# Side-chain replacements in a minibinder against an ABC transporter substrate-binding protein

The starting design is a helical minibinder of 85 residues that lays its second helix across an ABC transporter substrate-binding protein from Rhodobacterales.

Target sequence: MTVSITRRALLGHGAALALVIGAAPRAMAQDLATSRALVDRLVAEVNAVIASGAAENAMIGQFAQIFQAYADAPTIARYSLGADARAATPDQLARYTQAFSNYVARKYGSRFREFIGGDIVVEDARAVPNGVEVQTTAVFVNEAPFRVDFWVSTATGSPKFFNIIIEGVNMLLSERTEVQAMLDQRGGDLERLIADLSRM

Starting design: MEVSREELVKLFNKLIELMGGNTIWKYLLEQLVVQLLYAKDKEEAEEVIREFREYKKRFGKKSKNEEFIKLFEKFLEIAEELIKE

Structure prediction before any mutation:
């Protein structure tokens, strides 16, 4: 014992330590389960939109709403602006976030047929420094199976994904690269970028 | 020199032709090429090259296309020479 500790104190510390150890695995399991549940719901909603038979424009709008519901869209959008985000006003960032979210929905929604008839299987979820990585495998017709890893965080007060890694390719870095090219083509004019993204 | 960039584009197009229907894998390769061309410095470019090598391993395992692997190696050699400049 730290030799001054009474037998009663040692038992109290031992009980408290056992309680802490027993609670940590349950909290971790709940975080993993919550993050898996987010990804399961996300996939289900995407599949429902694809299966609905809605007109393409309506479907794209539904994908934009799904992105805003399941993604940390403000963080993702700000990341895509890189260093230029620091010069933007809060109003510019809010308008850009909406334009970017709609653009992403149109860009990927135009390929919605690539997901029809496929299956996404949640393989595992594990803690990572910035949240939970939910690991999935996508299997589609005429496509070699591929991994899709969602990085999920509760930093906003509820679980939302803030990154997607497809077979090791960082999709948010890819989006930032494309946005930076578009901004450069517009002489760094964020207002032009916002307007043009809204029409793409 | 523009010749090296031209050769990369030619090799990229040939790689895409060899991949068949694999639309998502093709899109991923396109994203890596864009990331390489817009890398801000040599360190970022080298990181993208490492991602290309992992991509080759993962897709090469699934495709088992010997011509694809050979052409991809040539693509990487030219890309590595470009980032030294």
């Amino acid at each position: 014992m730290t030799v001054s500790i009474t037998r009663r104190a040692l038992l109290g510390h031992g009980a408290a330590l056992a309680l802490v150890i027993g609670a940590a695995p349950r909290a971790m399991a709940q975080d993993l389960a919550t993050s898996r549940a987010l990804v399961d719901r996300l996939v289900a909603e995407v599949n429902a939109v694809i299966a609905s038979g809605a007109a393409e424009n309506a479907m794209i709008g539904q994908f934009a709403q799904i992105f805003q519901a399941y993604a940390d869209a403000p963080t993702i959008a700000r990341y895509s602006l890189g260093a230029d985000a620091r010069a933007a006003t809060p109003d510019q960032l809010a308008r850009y976030t909406q334009a970017f979210s709609n653009y992403v929905a149109r860009k990927y929604g135009s390929r919605f047929r690539e997901f029809i008839g496929g299956d996404i299987v949640v393989e595992d979820a594990r803690a990572v420094p910035n949240g939970v990585e939910v690991q999935t495998t996508a299997v589609f017709v005429n496509e070699a199976p591929f991994r899709v890893d969602f990085w999920v965080s509760t930093a906003t007060g509820s679980p939302k994904f803030f990154n997607i890694i497809i077979e090791g390719v960082n999709m948010l870095l890819s989006e930032r690269t494309e946005v930076q090219a578009m901004l450069d083509q517009r002489g760094g004019d964020l207002e032009r970028l916002i307007a043009d993204l809204s029409r793409m | 020199m523009e010749v090296s960039r031209e050769e990369l584009v030619k090799l990229f197009n040939k790689l895409i032709e060899l991949m068949g229907g694999n639309t998502i894998w093709k899109y991923l390769l396109e994203q890596l090429v864009v990331q390489l061309l817009y890398a801000k410095d040599k360190e970022e470019a080298e990181e993208v090259i490492r991602e290309f090598r992992e991509y080759k391993k993962r897709f090469g395992k699934k495709s088992k296309n010997e011509e694809f692997i050979k052409l991809f190696e040539k693509f990487l050699e030219i890309a590595e020479e470009l980032i030294k400049e």

At the head of that helix, binder residues N22 through W25 meet the target loop from N142 to A144. Further along, the binder's L28 and L32 rest by target V169, while its Y27, Q31, Q35 and Y38 face the target helices bearing Y108 and S174. From the third helix, binder R58 and K62 reach target E167 and P145, respectively. All structures and binding effects here are computed, and it would take experiments to confirm them.

## Step 1: L to V at position 28 and E to D at position 30

With L to V at position 28 and E to D at position 30, the variant greatly underperforms the starting design in silico. Binder L28 originally lies against target I166, E167 and V169, and binder E30 grazes target R111. Both replacements shorten a side chain, but the variant cannot be placed reliably, and this step cannot apportion the blame. The starting design remains the current lead.

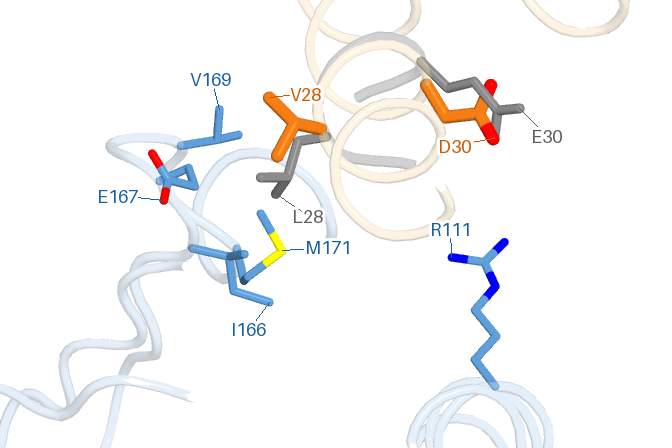
L to V at position 28 and E to D at position 30, with old side chains gray, new ones orange, and target residues including R111, I166 and V169 blue. Each close-up shows one of several predicted models, with close polar atoms joined by dashes; the description keeps to bonds found in a majority of the models.

## Step 2: Y to M at position 27 and Q to M at position 35

Computed binding goes up with Y to M at position 27 and Q to M at position 35. Binder M27 gives up the tyrosine's hydrogen bonds to target K107 and Y108 but still leans on Y108 and R111. Binder M35 stays against target L173 and trades a hydrogen bond to S174 for simple packing. Elsewhere, binder T23 gains a hydrogen bond to target E114. Flexible, nonpolar side chains may fit these surfaces better, though neither can be credited alone. Both are carried forward.

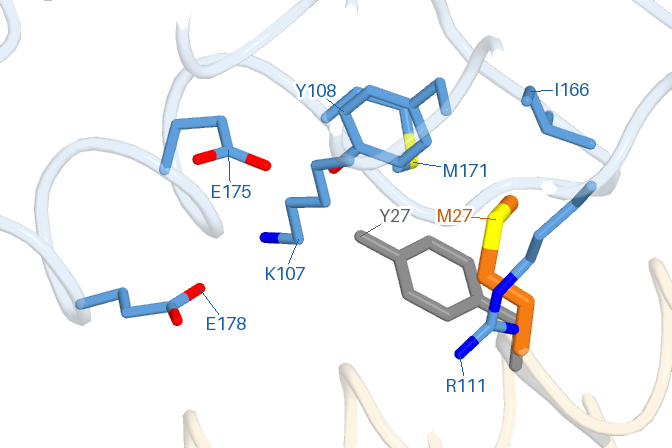
Y to M at position 27, with target residues including K107, Y108 and R111.

## Step 3: I to M at position 24

Changing I to M at position 24 is predicted to strengthen binding. Both residues touch target F115 and F146 and hydrogen-bond through their backbone to E143, but methionine shifts its remaining packing from E143 to I166. Its longer, unbranched chain probably reaches further into this hydrophobic patch. The gain comes even though binder W25 stops packing against target E143 and binder R58 loses its salt bridge to target E167. M24 joins the current lead.

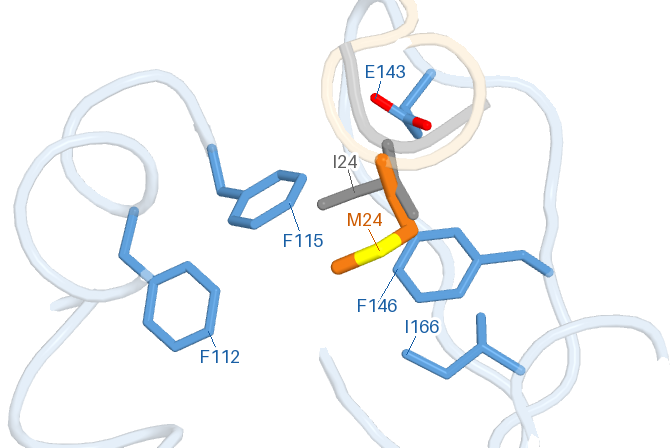
I to M at position 24, among target F112, F115, E143, F146 and I166.

## Step 4: Y to F at position 55

Y to F at position 55 leaves computed binding about level. Neither ring makes lasting contact with the target from this spot in the third helix, which may be why the hydroxyl is dispensable. Binder T23 and Q31 lose packing against target R111 and S174, respectively, at no evident cost. The current lead keeps Y55.

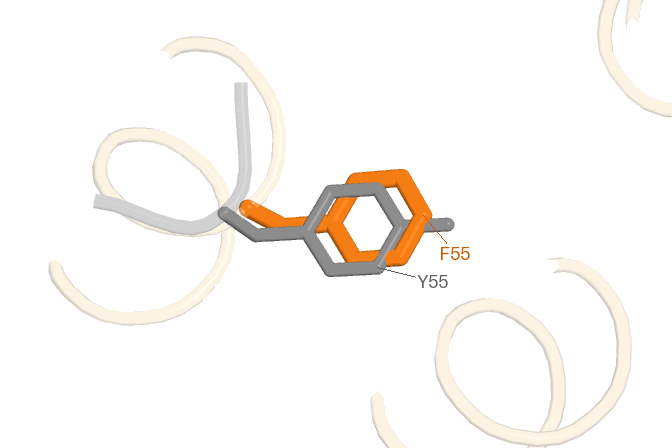
Y to F at position 55, with no target residue near enough to draw.

## Step 5: R to H at position 58

Computed binding goes down sharply on changing R to H at position 58. In the current lead, the arginine hydrogen-bonds to the backbone of target E167. Histidine is shorter and mostly uncharged, so it may fail to reach this acidic spot, although the variant yields no dependable pose in which to check. R58 stays.

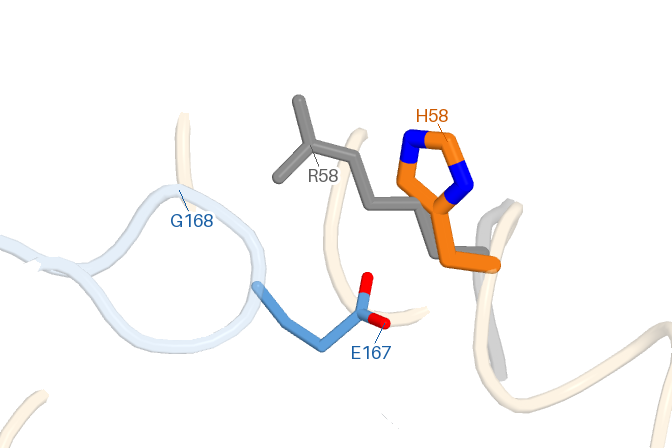
R to H at position 58 near target E167 and G168, with the variant laid onto the earlier design's pose.

## Step 6: Y to Q at position 38

The variant with Y to Q at position 38 performs much like the current lead in silico. The tyrosine touches target A181 and hydrogen-bonds to Q185, whereas the glutamine settles against T177 and A181. Binder R58 also regains its salt bridge to target E167. This end of the helix seems not to need an aromatic ring, but the replacement is not kept.

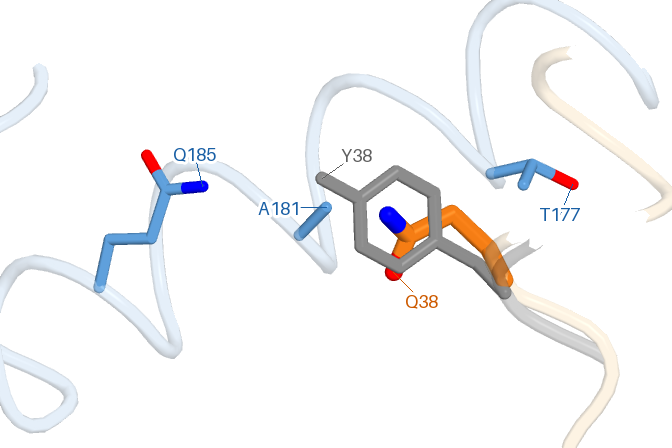
Y to Q at position 38, beside target T177, A181 and Q185.

## Step 7: N to P at position 22

N to P at position 22 is predicted to weaken binding severely. Binder N22, in the loop just before the second helix, makes a backbone-to-backbone hydrogen bond with target N142 and also bonds to the backbone of A144. Proline, which has no backbone NH or polar side chain, keeps only the packing against target E143.

The disruption spreads to binder T23 and M24, which lose their backbone bonds to E143. New links from binder Q31 to target E175 and from binder R58 to target E167 evidently cannot compensate, and N22 is retained.

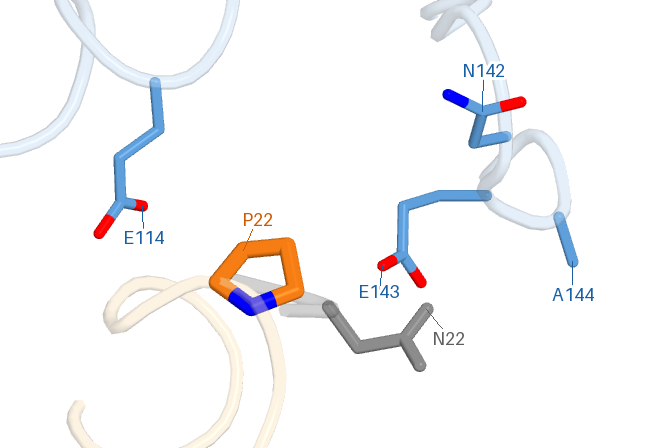
N to P at position 22, with target E114, N142, E143 and A144.

## Step 8: E to D at position 30

On its own, E to D at position 30 underperforms the current lead by a wide margin in silico. Binder E30 forms a salt bridge with target R111 at this stage. Aspartate has the same charge but one less methylene, so reach is a plausible problem, though no trustworthy pose is available to show it. This replacement could also account for step 1, leaving the effect of valine at position 28 unknown. E30 stays.

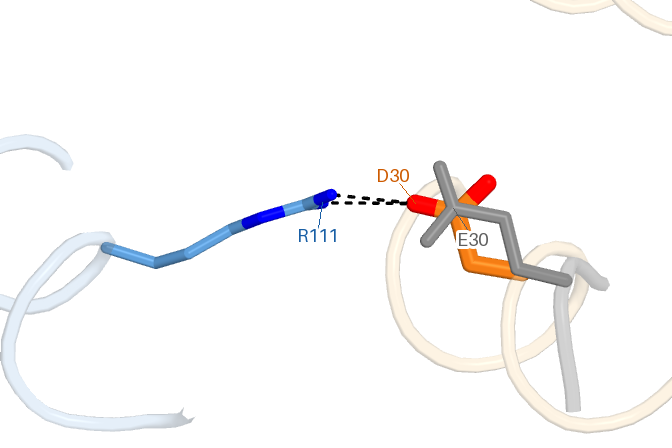
E to D at position 30, next to target R111.

## Step 9: Q to K at position 31

With Q to K at position 31, the design outperforms the current lead in silico. Lysine preserves the glutamine's hydrogen bonds to target Y108 and S174 and its contact with M171, and adds packing against Y108 and salt bridges to E175 and E178. Those acidic partners appear to outweigh the nearby positive charge of target K107.

Binder M35 also reaches target T177 and binder R58 recovers its salt bridge to target E167, while binder V34 eases away from target E178. K31 is carried forward.

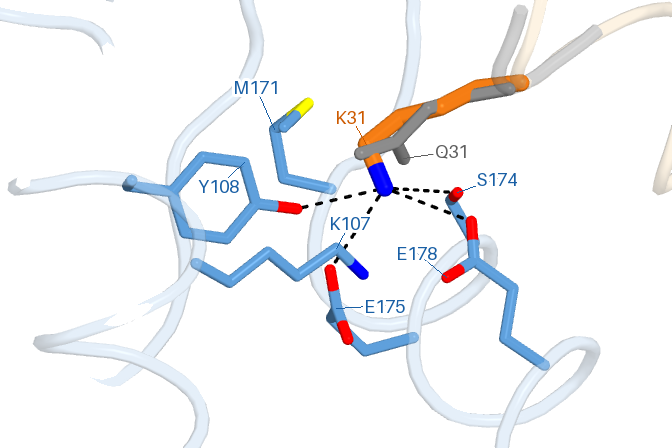
Q to K at position 31, among target K107, Y108, M171, S174, E175 and E178.

## Step 10: N to L at position 22

After N to L at position 22, computed binding goes down steeply. Leucine is close to asparagine in size, yet it only brushes target E143, and the hydrogen bonds to N142 and A144 are gone. Binder W25 loses its hold on target A144 too, although binder K62 gains a salt bridge to target E167. Taken with the proline result, this suggests that the asparagine's amide helps align the binder with the target loop. The replacement is dropped.

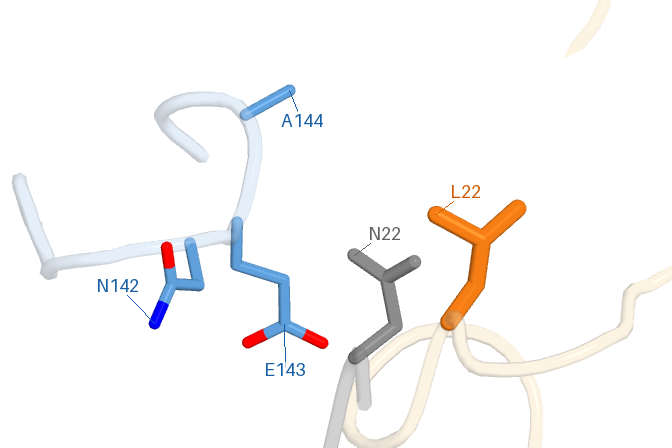
N to L at position 22, beside target N142, E143 and A144.

## Step 11: Y to F at position 55

Repeated with binder K31 in place, Y to F at position 55 makes no appreciable difference to predicted binding. As before, neither side chain steadily engages the target, and the current lead is unchanged.

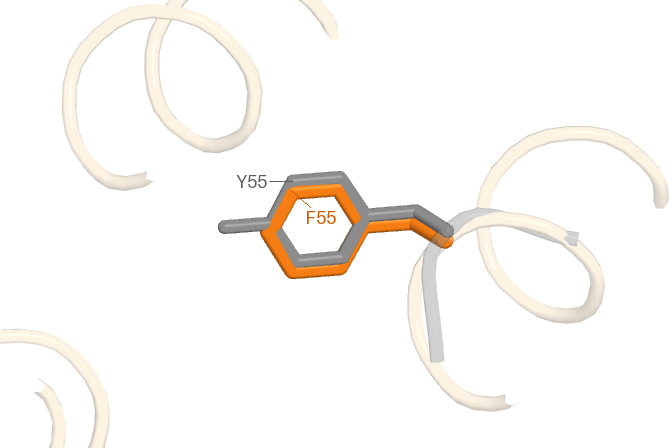
Y to F at position 55, where the target lies too far away to be drawn.

## Step 12: W to S at position 25

Changing W to S at position 25 is predicted to weaken binding greatly. The tryptophan spreads over target A144, F146 and E167 and hydrogen-bonds to the A144 backbone. Serine keeps the backbone bond to target E143 and adds a side-chain bond there, but covers none of that surface.

Binder L28 picks up contact with target F146, yet binder N22 loses its bonds to the target loop and binder T23 its bond to target E114. The large indole probably braces its neighbours as well as filling space. W25 stays.

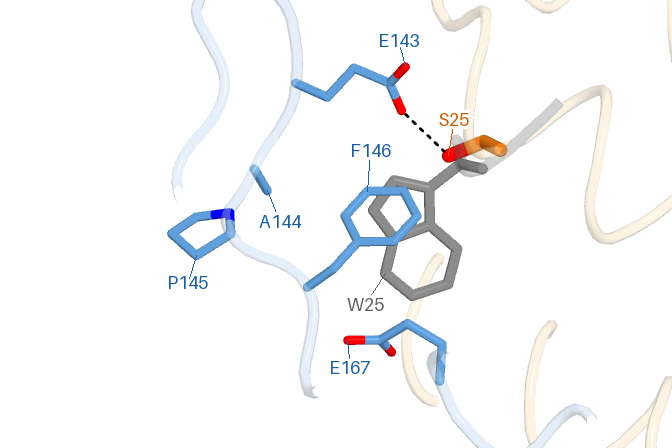
W to S at position 25, with target E143, A144, P145, F146 and E167.

## Step 13: T to S at position 23 and Y to N at position 38

Computed binding holds roughly steady with T to S at position 23 and Y to N at position 38. Binder S23 loses the threonine's packing against target E114 and F115 but keeps the hydrogen bonds to E114 and E143. Binder N38 touches target T177 instead of A181.

Binder W25 and M27 gain contact with target E143 and M171, respectively, while binder M24 leaves target I166. The preserved hydrogen bonds may explain the tolerance, though offsetting effects are possible. Neither replacement is kept.

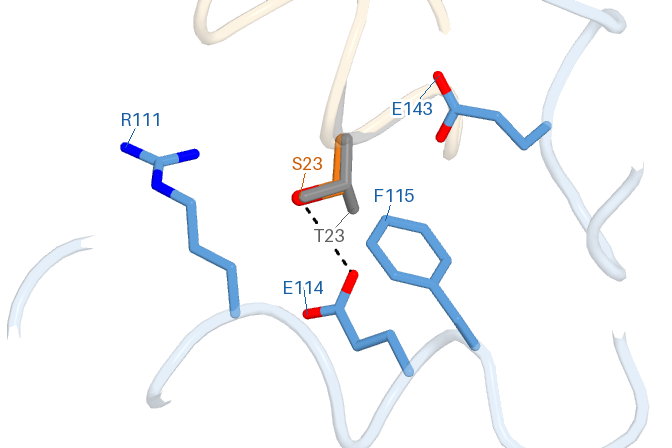
T to S at position 23, near target R111, E114, F115 and E143.

## Step 14: T to S at position 23 and W to S at position 25

Combining T to S at position 23 with W to S at position 25 gives a design that heavily underperforms in silico. Binder S23 still bonds to target E114 but no longer to E143, and binder S25 merely skims target F146. Binder N22 and M24 also lose hydrogen bonds to the target loop. Given steps 12 and 13, the missing tryptophan is the likelier cause. The current lead stands.

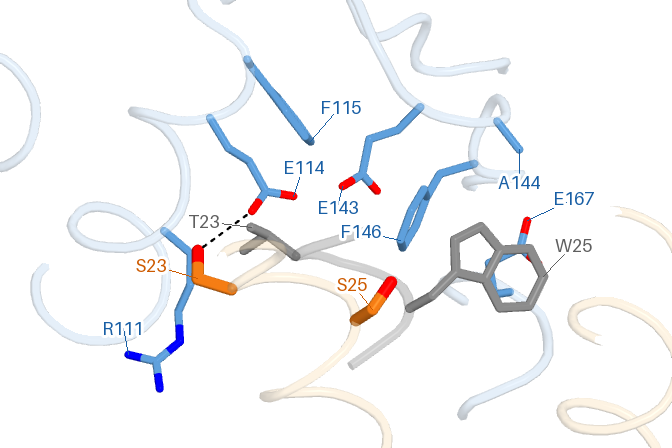
T to S at position 23 and W to S at position 25, with target residues including E114, E143 and F146.

## Step 15: N to L at position 22 and V to F at position 34

Together, N to L at position 22 and V to F at position 34 send computed binding far down. Binder F34 lies against target T177, E178 and A181, a surface the valine hardly reaches. However, binder L22 again lacks the asparagine's hydrogen bonds, and binder W25 loses its bonds to target E143 and A144. The resemblance to step 10 points to the leucine, and the phenylalanine's own effect remains unknown. Both are discarded.

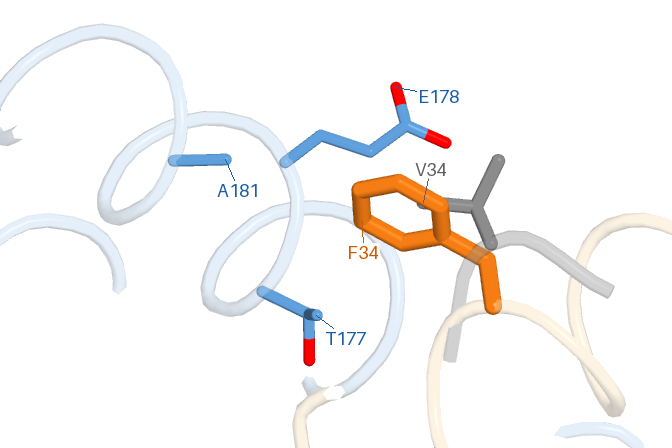
V to F at position 34, facing target T177, E178 and A181.

## Step 16: E to Q at position 51

E to Q at position 51 is predicted to weaken binding drastically. Binder E51 has no persistent target contact, and the neutral glutamine only grazes target G168 and V169. Even so, binder N22 loses its hydrogen bonds to target N142 and A144, and binder T23 its backbone bond to target E143. The local contacts do not explain this result. E51 is retained.

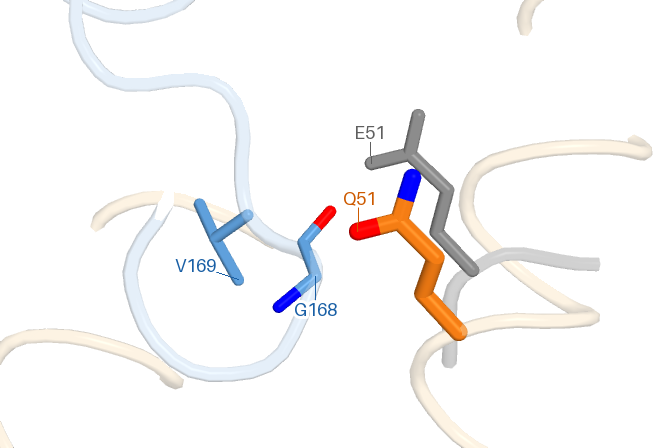
E to Q at position 51, near target G168 and V169.

## The final design: M24, M27, K31 and M35

The best design is the one from step 9, carrying I to M at position 24, Y to M at position 27, Q to K at position 31 and Q to M at position 35. It far outperforms the starting design in silico, and its interface is predicted with confidence.

Final sequence: MEVSREELVKLFNKLIELMGGNTMWKMLLEKLVVMLLYAKDKEEAEEVIREFREYKKRFGKKSKNEEFIKLFEKFLEIAEELIKE

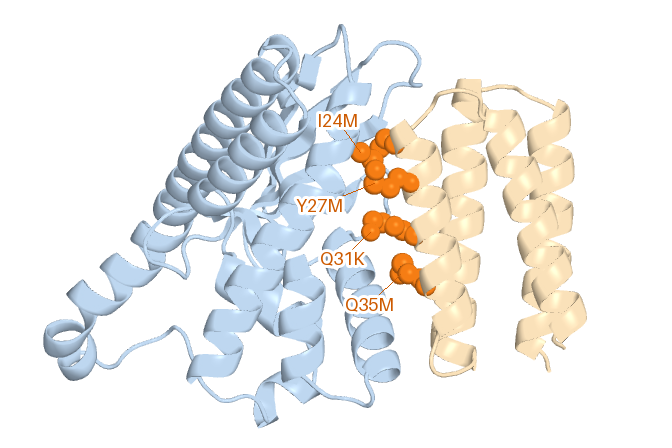
The whole final complex, with the target pale blue, the binder pale orange and side chains that differ from the start as orange spheres.

## What this target wants from a binder

The predictions favor a binder that hydrogen-bonds closely to the target loop from N142 to A144, with asparagine at position 22 and tryptophan at 25. They also favor methionine at 24 for the hydrophobic patch of target F115, F146 and I166, and lysine at 31 for target E175 and E178. Methionines at binder positions 27 and 35 help as a pair. Long charged side chains are preferred at 30 and 58, with glutamate toward target R111 and arginine toward target E167.

There appears to be some latitude at binder position 38, and room for serine at 23 or phenylalanine at 55. The predictions argue against proline or leucine at 22, a small residue at 25, shorter side chains at 30 or 58, and glutamine in place of E51, even though that glutamate has no steady contact with the target.